# Shaping a minibinder for an Adhaeretor mobilis protein

An aspartate sits on a strand of this target, a negative charge right beside a patch of isoleucine, methionine and leucine. The target is a carboxypeptidase regulatory-like domain-containing protein from Adhaeretor mobilis, possibly just one domain of it, and the binder is a 63-residue minibinder. Every structure and binding effect here comes from computation, so each is a plausible estimate and none is a measurement.

Target sequence: MSLRTLLFCALGCVAPLGGCADENAVGRFAVSGTVAYDGQQITNGTIDLIPANGFDGKSAGAKIIDGRYEIPQLEGPEQGPYLVMIVANRPSGKRVPADEGSSELVDVPEQYIPSIYNDRTTLKAEISGDRDDLNFDLEKPKQTRRRR

Starting binder sequence: SKAFEELYELLKDIAVGKYSYGALVNLPKVKKIVKKYGLSEEEAEKVLRDVKHKIAREVLQKQ

Predicted starting complex, target first:
């Protein structure tokens, strides 16, 4: 059977002609950048991109390693508004059994990033394509004191 | 998956902003579930990320 195209059977080519196919690829974008807190790299943490309210997109996220994160395209966010959650852990100095009934003790990690950057996040990102410069320099919240 | 469902039920009431993925995998109850279903490190990471994202979406959409 010849597949060279039948004259009136060009119906099989109803897909748009030209280069529009590339514009309909996976619809997800590669996103990377740096993350710091109080002027210091987050050496071990997680960044997550969560669709903002009213946006039906896919969530994405990555580990933060030595101040950097990378989300590959196939796991990346879609075009649209996102909320950003950032958490990080460090040793707390408190030790507990590694497993139920274990004699091995391990450190209980301490989460040290303020809740305004995760559970109550104020961080936002608008995704419109691949980018390698989605950076977050998180500030330590000021301790509010009354005068004097 | 059954691992996803069990991890979701375990974690849905724990503050999602308390643990990075690295901290989650070291929780004793999480380790039990990972072992129960024979998940590789890569499989456990993927499932926990998916669970964390579902919970985060629920938490943030509440405002």

The aspartate is target D48, and the patch comprises I50, L83 and M85. In the starting model, the binder's fourth helix lies across both: K52 and H53 meet D48, while A56, R57 and L60 rest on the patch. A binder loop around positions 17 to 20 reaches target N89, Q111 and D119. Each variant is made from, and compared with, the best design so far, called the baseline. Substitution positions always refer to the binder.

## The binder's loop and fourth helix

The first variant changes G to M at position 17, and predicted binding is about the same. The glycine backbone forms hydrogen bonds with target Q111 and D119, whereas methionine lies against M85 and D119. Binder K18 gains a salt bridge to D119, and binder K32 loses one to E100. These exchanges may roughly cancel, and the baseline keeps glycine.

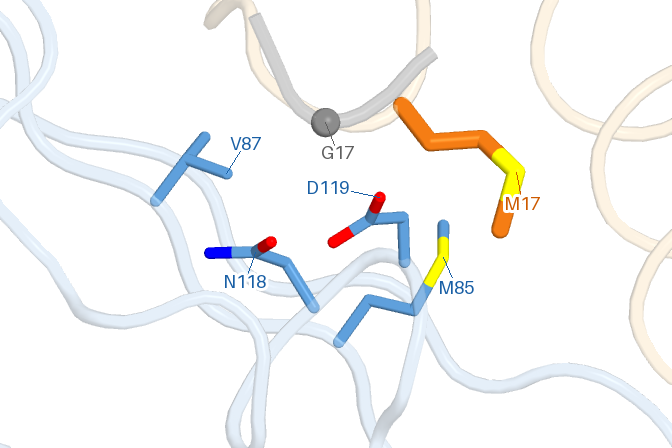
G to M at position 17, with the old side chain in gray, the new one in orange, and target M85, V87, N118 and D119 in blue. Dashes in these pictures mark polar contacts in a single prediction; a bond that most other predictions lack is treated as absent in the text.

Changing R to E at position 49 together with L to S at position 60 is strongly disfavored by the calculation, which no longer places the binder reliably. In the baseline, R49 only grazes target G61 and E75, while L60 nestles among I50, L83, M85 and T121. A small polar serine would cover that greasy surface poorly, and glutamate could repel E75. The leucine's contacts make its loss the likelier cause, but neither substitution is tested alone. Both are dropped.

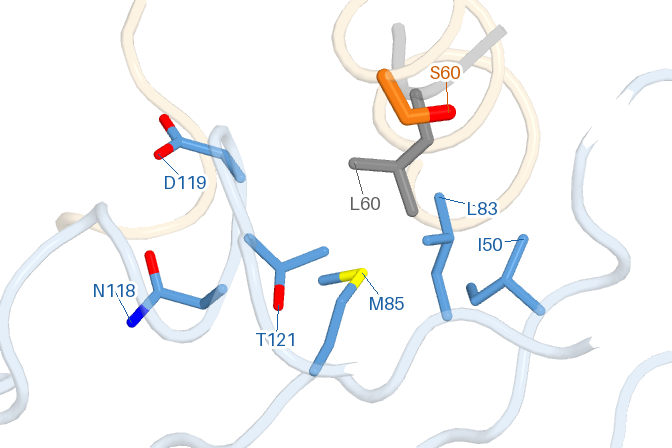
L to S at position 60, with target I50, L83, M85 and T121 among the residues shown.

With Q to R at position 63, the calculation shows no clear preference. Neither side chain holds a lasting contact with the target from this end of the chain, so the added charge apparently finds no partner. Binder Y21 gains contacts with target T46 and D48 without evident benefit, and the baseline stands.

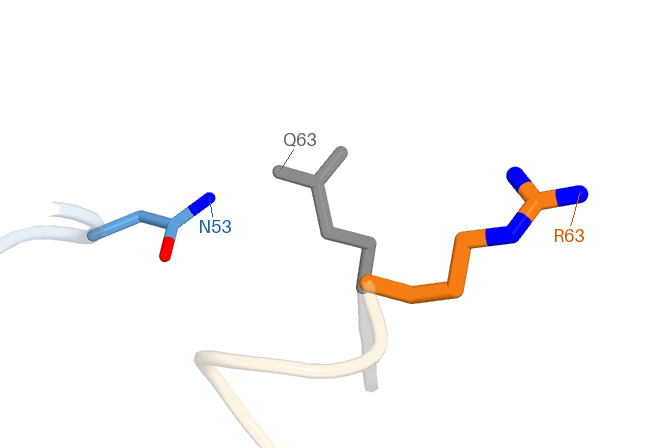
Q to R at position 63, shown with target N53.

The next variant combines K to R at position 52 with Q to H at position 61 and is predicted to bind more tightly. Arginine retains lysine's salt bridge to target D48, using a broad, flat charged group well suited to a carboxylate. Where glutamine only brushes target N53, histidine lies against A52 and N53 and forms a hydrogen bond to the P51 backbone. The backbone of binder V16 also gains a hydrogen bond to D119, while the bridge from binder K32 to E100 disappears. Either substitution could account for the gain, and both enter the baseline.

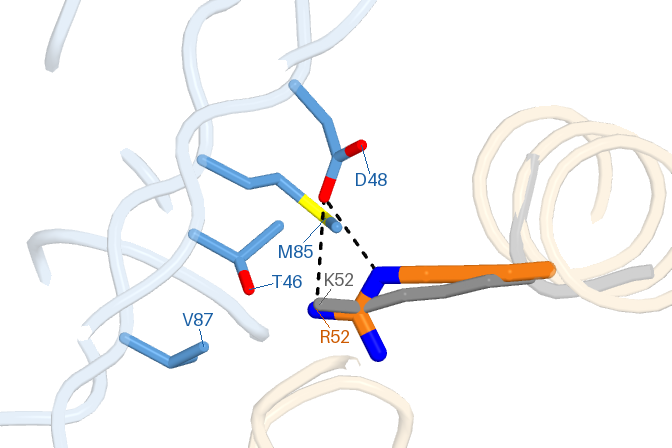
K to R at position 52, shown with target T46, D48, M85 and V87.

## The edges near target D119 and P51

A to P at position 15 is favored by the calculation. Both residues make only glancing contact with target D119, so the contacts do not explain the improvement. Proline restricts backbone rotation, and one possibility is that it steadies the loop in a shape that fits the target. P15 is carried forward.

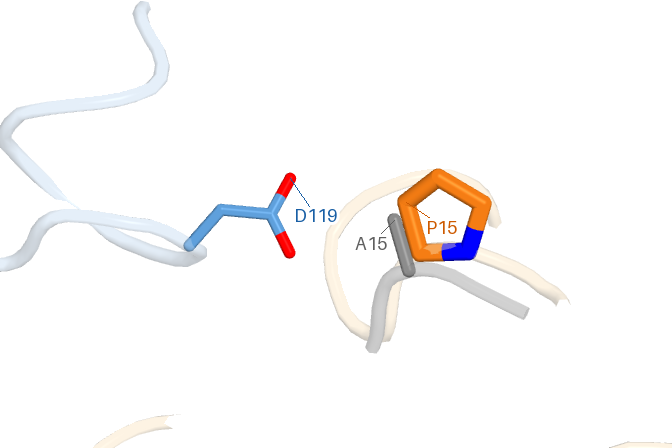
A to P at position 15, shown with target D119.

A variant with P to I at position 15 and H to Y at position 61 is predicted to bind much more weakly. Locally, little changes: isoleucine skims target D119 as proline does, and tyrosine keeps histidine's contacts with P51, A52 and N53. Elsewhere, binder R49 gains a salt bridge to E75, but binder R57 loses its packing with P51. Hydrogen bonds to D119 also vanish from binder V16 and from Q63, which reaches it in the current baseline. A looser loop or a bulkier ring might shift the binder, but their effects cannot be separated. Neither substitution is kept.

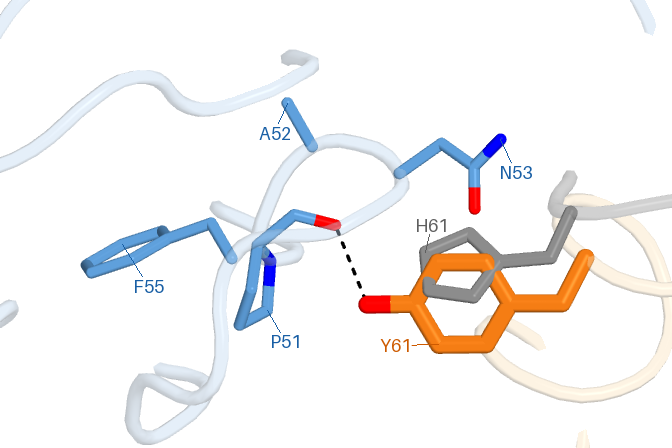
H to Y at position 61, shown with target P51, A52, N53 and F55.

G to S at position 17 leaves predicted binding essentially unchanged. Serine preserves the backbone hydrogen bond to target Q111, touches N118, and bonds to D119 through its side chain in place of the backbone. Meanwhile, binder V16 loses its hydrogen bond to D119 and H61 loses contact with target A52. As with methionine, the site seems to accommodate a side chain without rewarding it, so glycine stays.

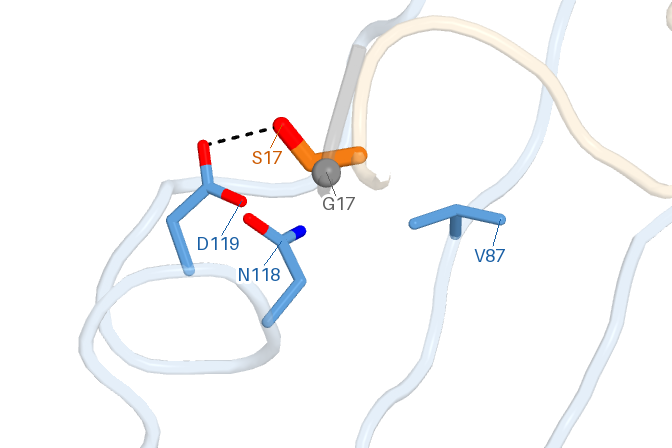
G to S at position 17, shown with target V87, N118 and D119.

The calculation is similarly indifferent to N to L at position 26. This position in the second helix has no persistent target contact with either residue, leaving leucine no partner surface to cover. The salt bridge from binder K32 to target E100 returns, but the baseline is unchanged.

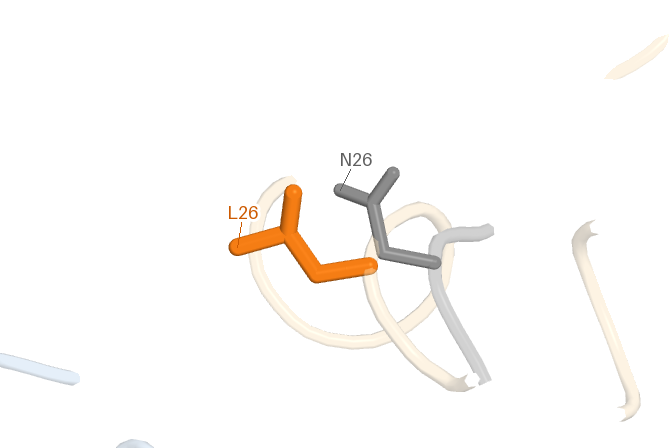
N to L at position 26, with no target residue near enough to be drawn.

Pairing H to L at position 61 with Q to G at position 63 gives a variant predicted to bind more weakly. Leucine still rests against target A52 and N53, but its hydrocarbon side chain cannot form histidine's hydrogen bond to the P51 backbone. Glycine likewise gives up the glutamine's bond to the D119 backbone. Either loss could loosen this end of the binder, and the pair is set aside.

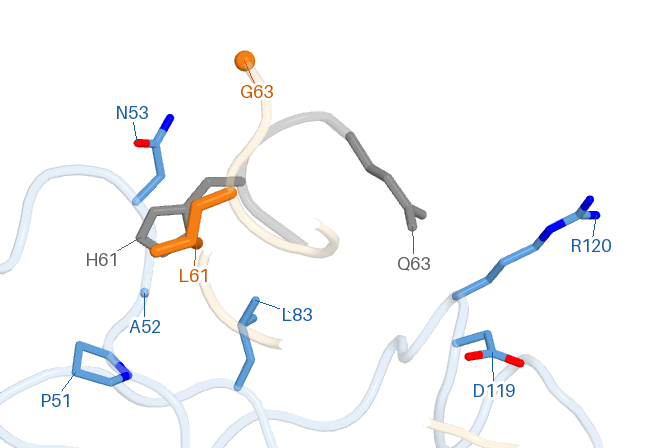
H to L at position 61 and Q to G at position 63, with target P51, A52, N53 and D119 among the residues shown.

## The strand at target N89

With S to D at position 20, the binder is predicted to bind more tightly. Serine touches target G45 and bonds to N89 through both its backbone and its side chain. Aspartate keeps the G45 contact and the backbone bond, extends across V87, A88 and N89, and directs its side chain to the N89 backbone. A carboxylate is a good acceptor for a backbone NH, which, with the closer fit, may explain the gain. Binder K32 also forms a salt bridge to target D99. D20 joins the baseline.

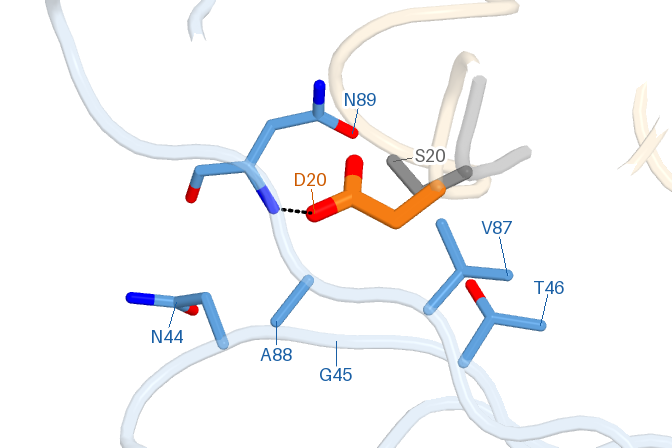
S to D at position 20, with target G45, V87, A88 and N89 among the residues shown.

Y to H at position 19 combined with D to G at position 20 is disfavored by the calculation. Tyrosine lies against target P109, while histidine finds no stable contact. Glycine loses the aspartate's packing and hydrogen bonds, only skirting V87, N89 and Q111. Binder K18 and A23 also let go of N89, and K32 loses D99. The loop appears to loosen, though this variant cannot show which substitution is responsible. The baseline stands.

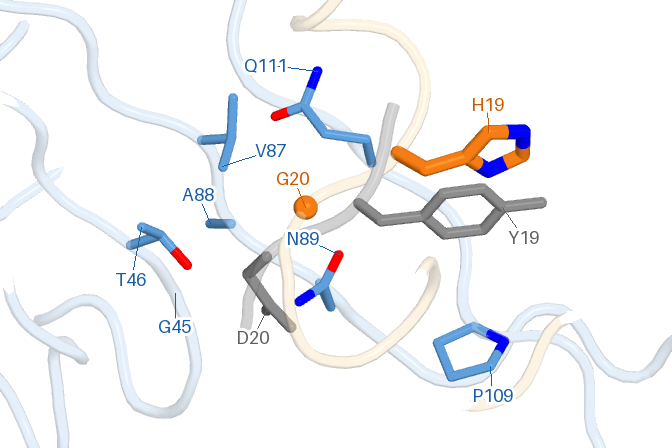
Y to H at position 19 and D to G at position 20, with target G45, V87, N89 and P109 among the residues shown.

On its own, Y to H at position 19 also yields weaker predicted binding. Histidine leaves target P109 and makes only slight contact with V87. Binder K18 and D20 lose their backbone hydrogen bonds to N89, and D20 leaves A88, although its side chain gains a bond to N89. Aromatic rings often stack well on proline, and tyrosine may thereby position the neighboring backbone. Y19 is retained, and since histidine alone incurs a penalty, the separate cost of glycine at position 20 remains unknown.

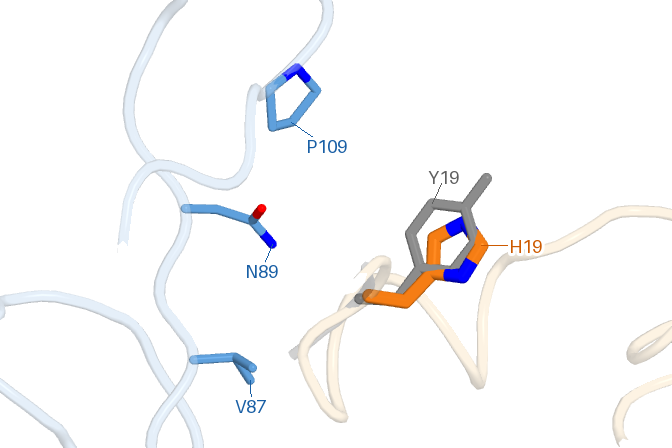
Y to H at position 19, shown with target V87, N89 and P109.

## The acidic side chains of the target

K to S at position 32 makes little difference to predicted binding. Lysine forms a salt bridge with target D99, and serine has no sustained contact. This lysine's pairing has come and gone between variants, suggesting a flexible, water-exposed interaction of little value. The baseline keeps K32.

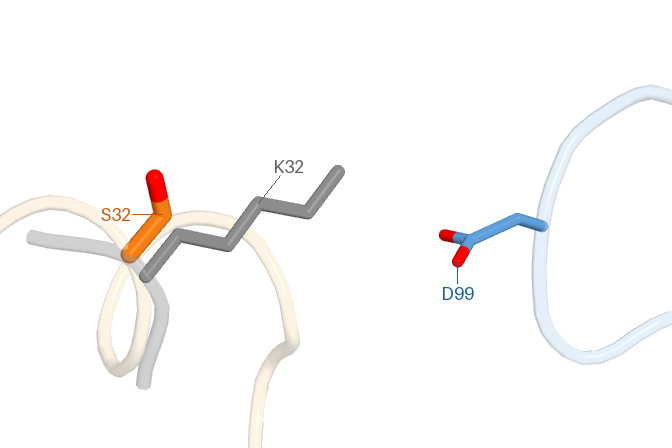
K to S at position 32, shown with target D99.

For R to L at position 52, the prediction is much weaker binding. Leucine cannot replace arginine's salt bridge to target D48 and makes no lasting contact of its own. Binder V16 and G17 also lose their backbone hydrogen bonds to D119 and D20 leaves G45, while L60 gains contact with D119. Unlike the bridge to D99, this one lies beside the hydrophobic patch and seems to help position the whole binder. Arginine stays.

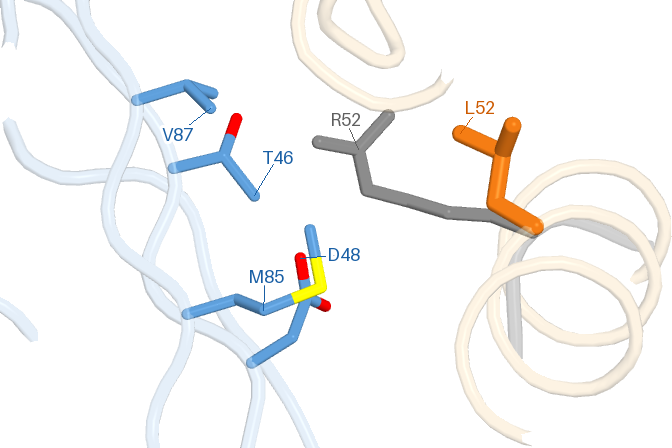
R to L at position 52, shown with target T46, D48, M85 and V87.

## Around target T46 and P109

Y to F at position 21 is neither favored nor disfavored by the calculation. The hydrogen bond to target T46 comes from the binder's backbone, so it survives removal of the hydroxyl. Phenylalanine adds packing against T46, while binder L60 loses contact with M85. The hydroxyl appears dispensable here, but the baseline is not replaced.

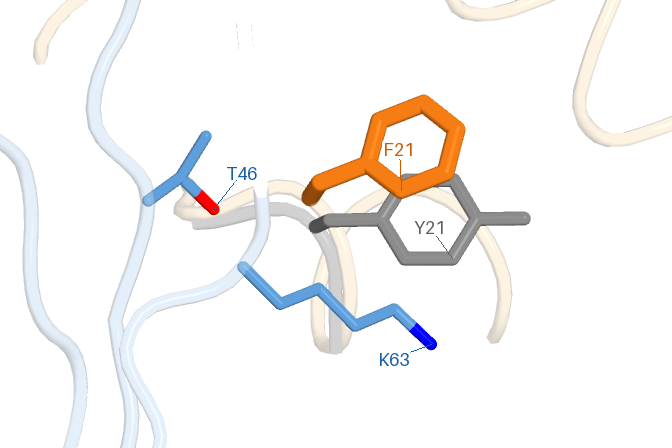
Y to F at position 21, shown with target T46 and K63.

Y to F at position 19 is strongly disfavored by the calculation. Like histidine, phenylalanine leaves target P109 and only grazes V87. Binder K18 loses its backbone bond to N89, and D20 loses G45 and V87 while gaining a side-chain bond to N89. An aromatic ring alone is apparently not enough. The tyrosine hydroxyl shows no hydrogen bond to the target, so the contacts leave its role unexplained. Y19 remains.

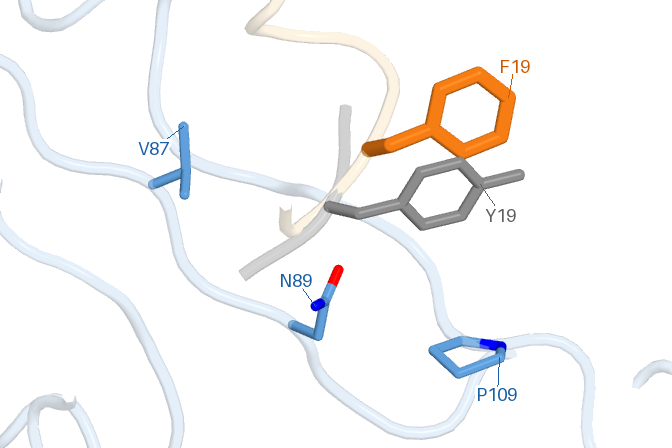
Y to F at position 19, shown with target V87, N89 and P109.

After A to G at position 23, predicted binding stays about level. Alanine's methyl group sits against target N89 and P109, whereas glycine keeps only a faint contact with N89. That small piece of packing seems to contribute little, and alanine is retained.

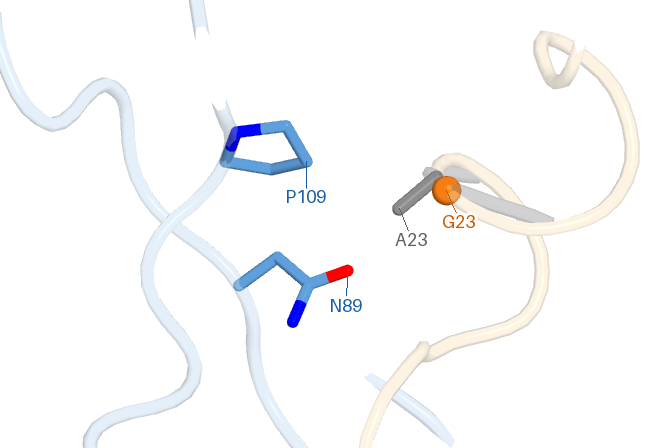
A to G at position 23, shown with target N89 and P109.

## The whole interface

The best design carries A to P at position 15, S to D at position 20, K to R at position 52 and Q to H at position 61. It is predicted to bind much more tightly than the starting design, and its interface is modelled with confidence.

Final binder sequence: SKAFEELYELLKDIPVGKYDYGALVNLPKVKKIVKKYGLSEEEAEKVLRDVRHKIAREVLHKQ

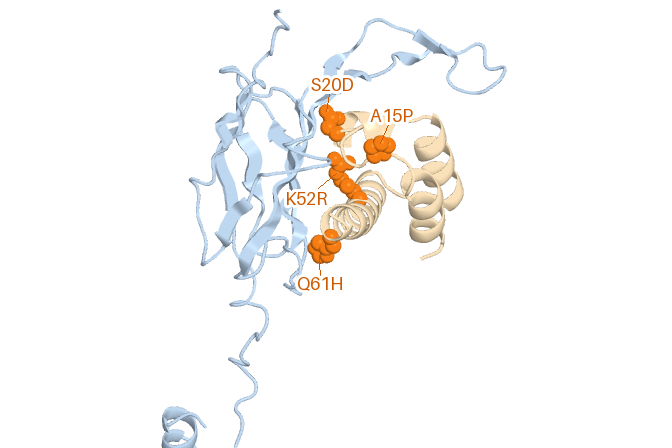
The final complex, with the target in pale blue, the binder in pale orange and the side chains that differ from the start as orange spheres.

The predictions favor a binder that holds both the strand at target D48 and the region around N89 and P109. On the helix, they favor a positive side chain at position 52 facing D48. They also support leucine at 60 over the I50, L83 and M85 patch and histidine at 61 bonding to the P51 backbone, although those positions change only in paired substitutions. Binder H53, A56 and R57 complete this face but are never varied.

In the loop, the predictions favor proline at 15, tyrosine at 19 against target P109, and aspartate at 20 reaching the N89 backbone. Positions 17, 21, 23, 26 and 32 tolerate the substitutions tried, as does 63 with arginine. The calculation argues against leucine at 52, against histidine or even phenylalanine at 19, and, less certainly, against a small polar residue at 60 or the loss of hydrogen-bonding side chains at 61 and 63.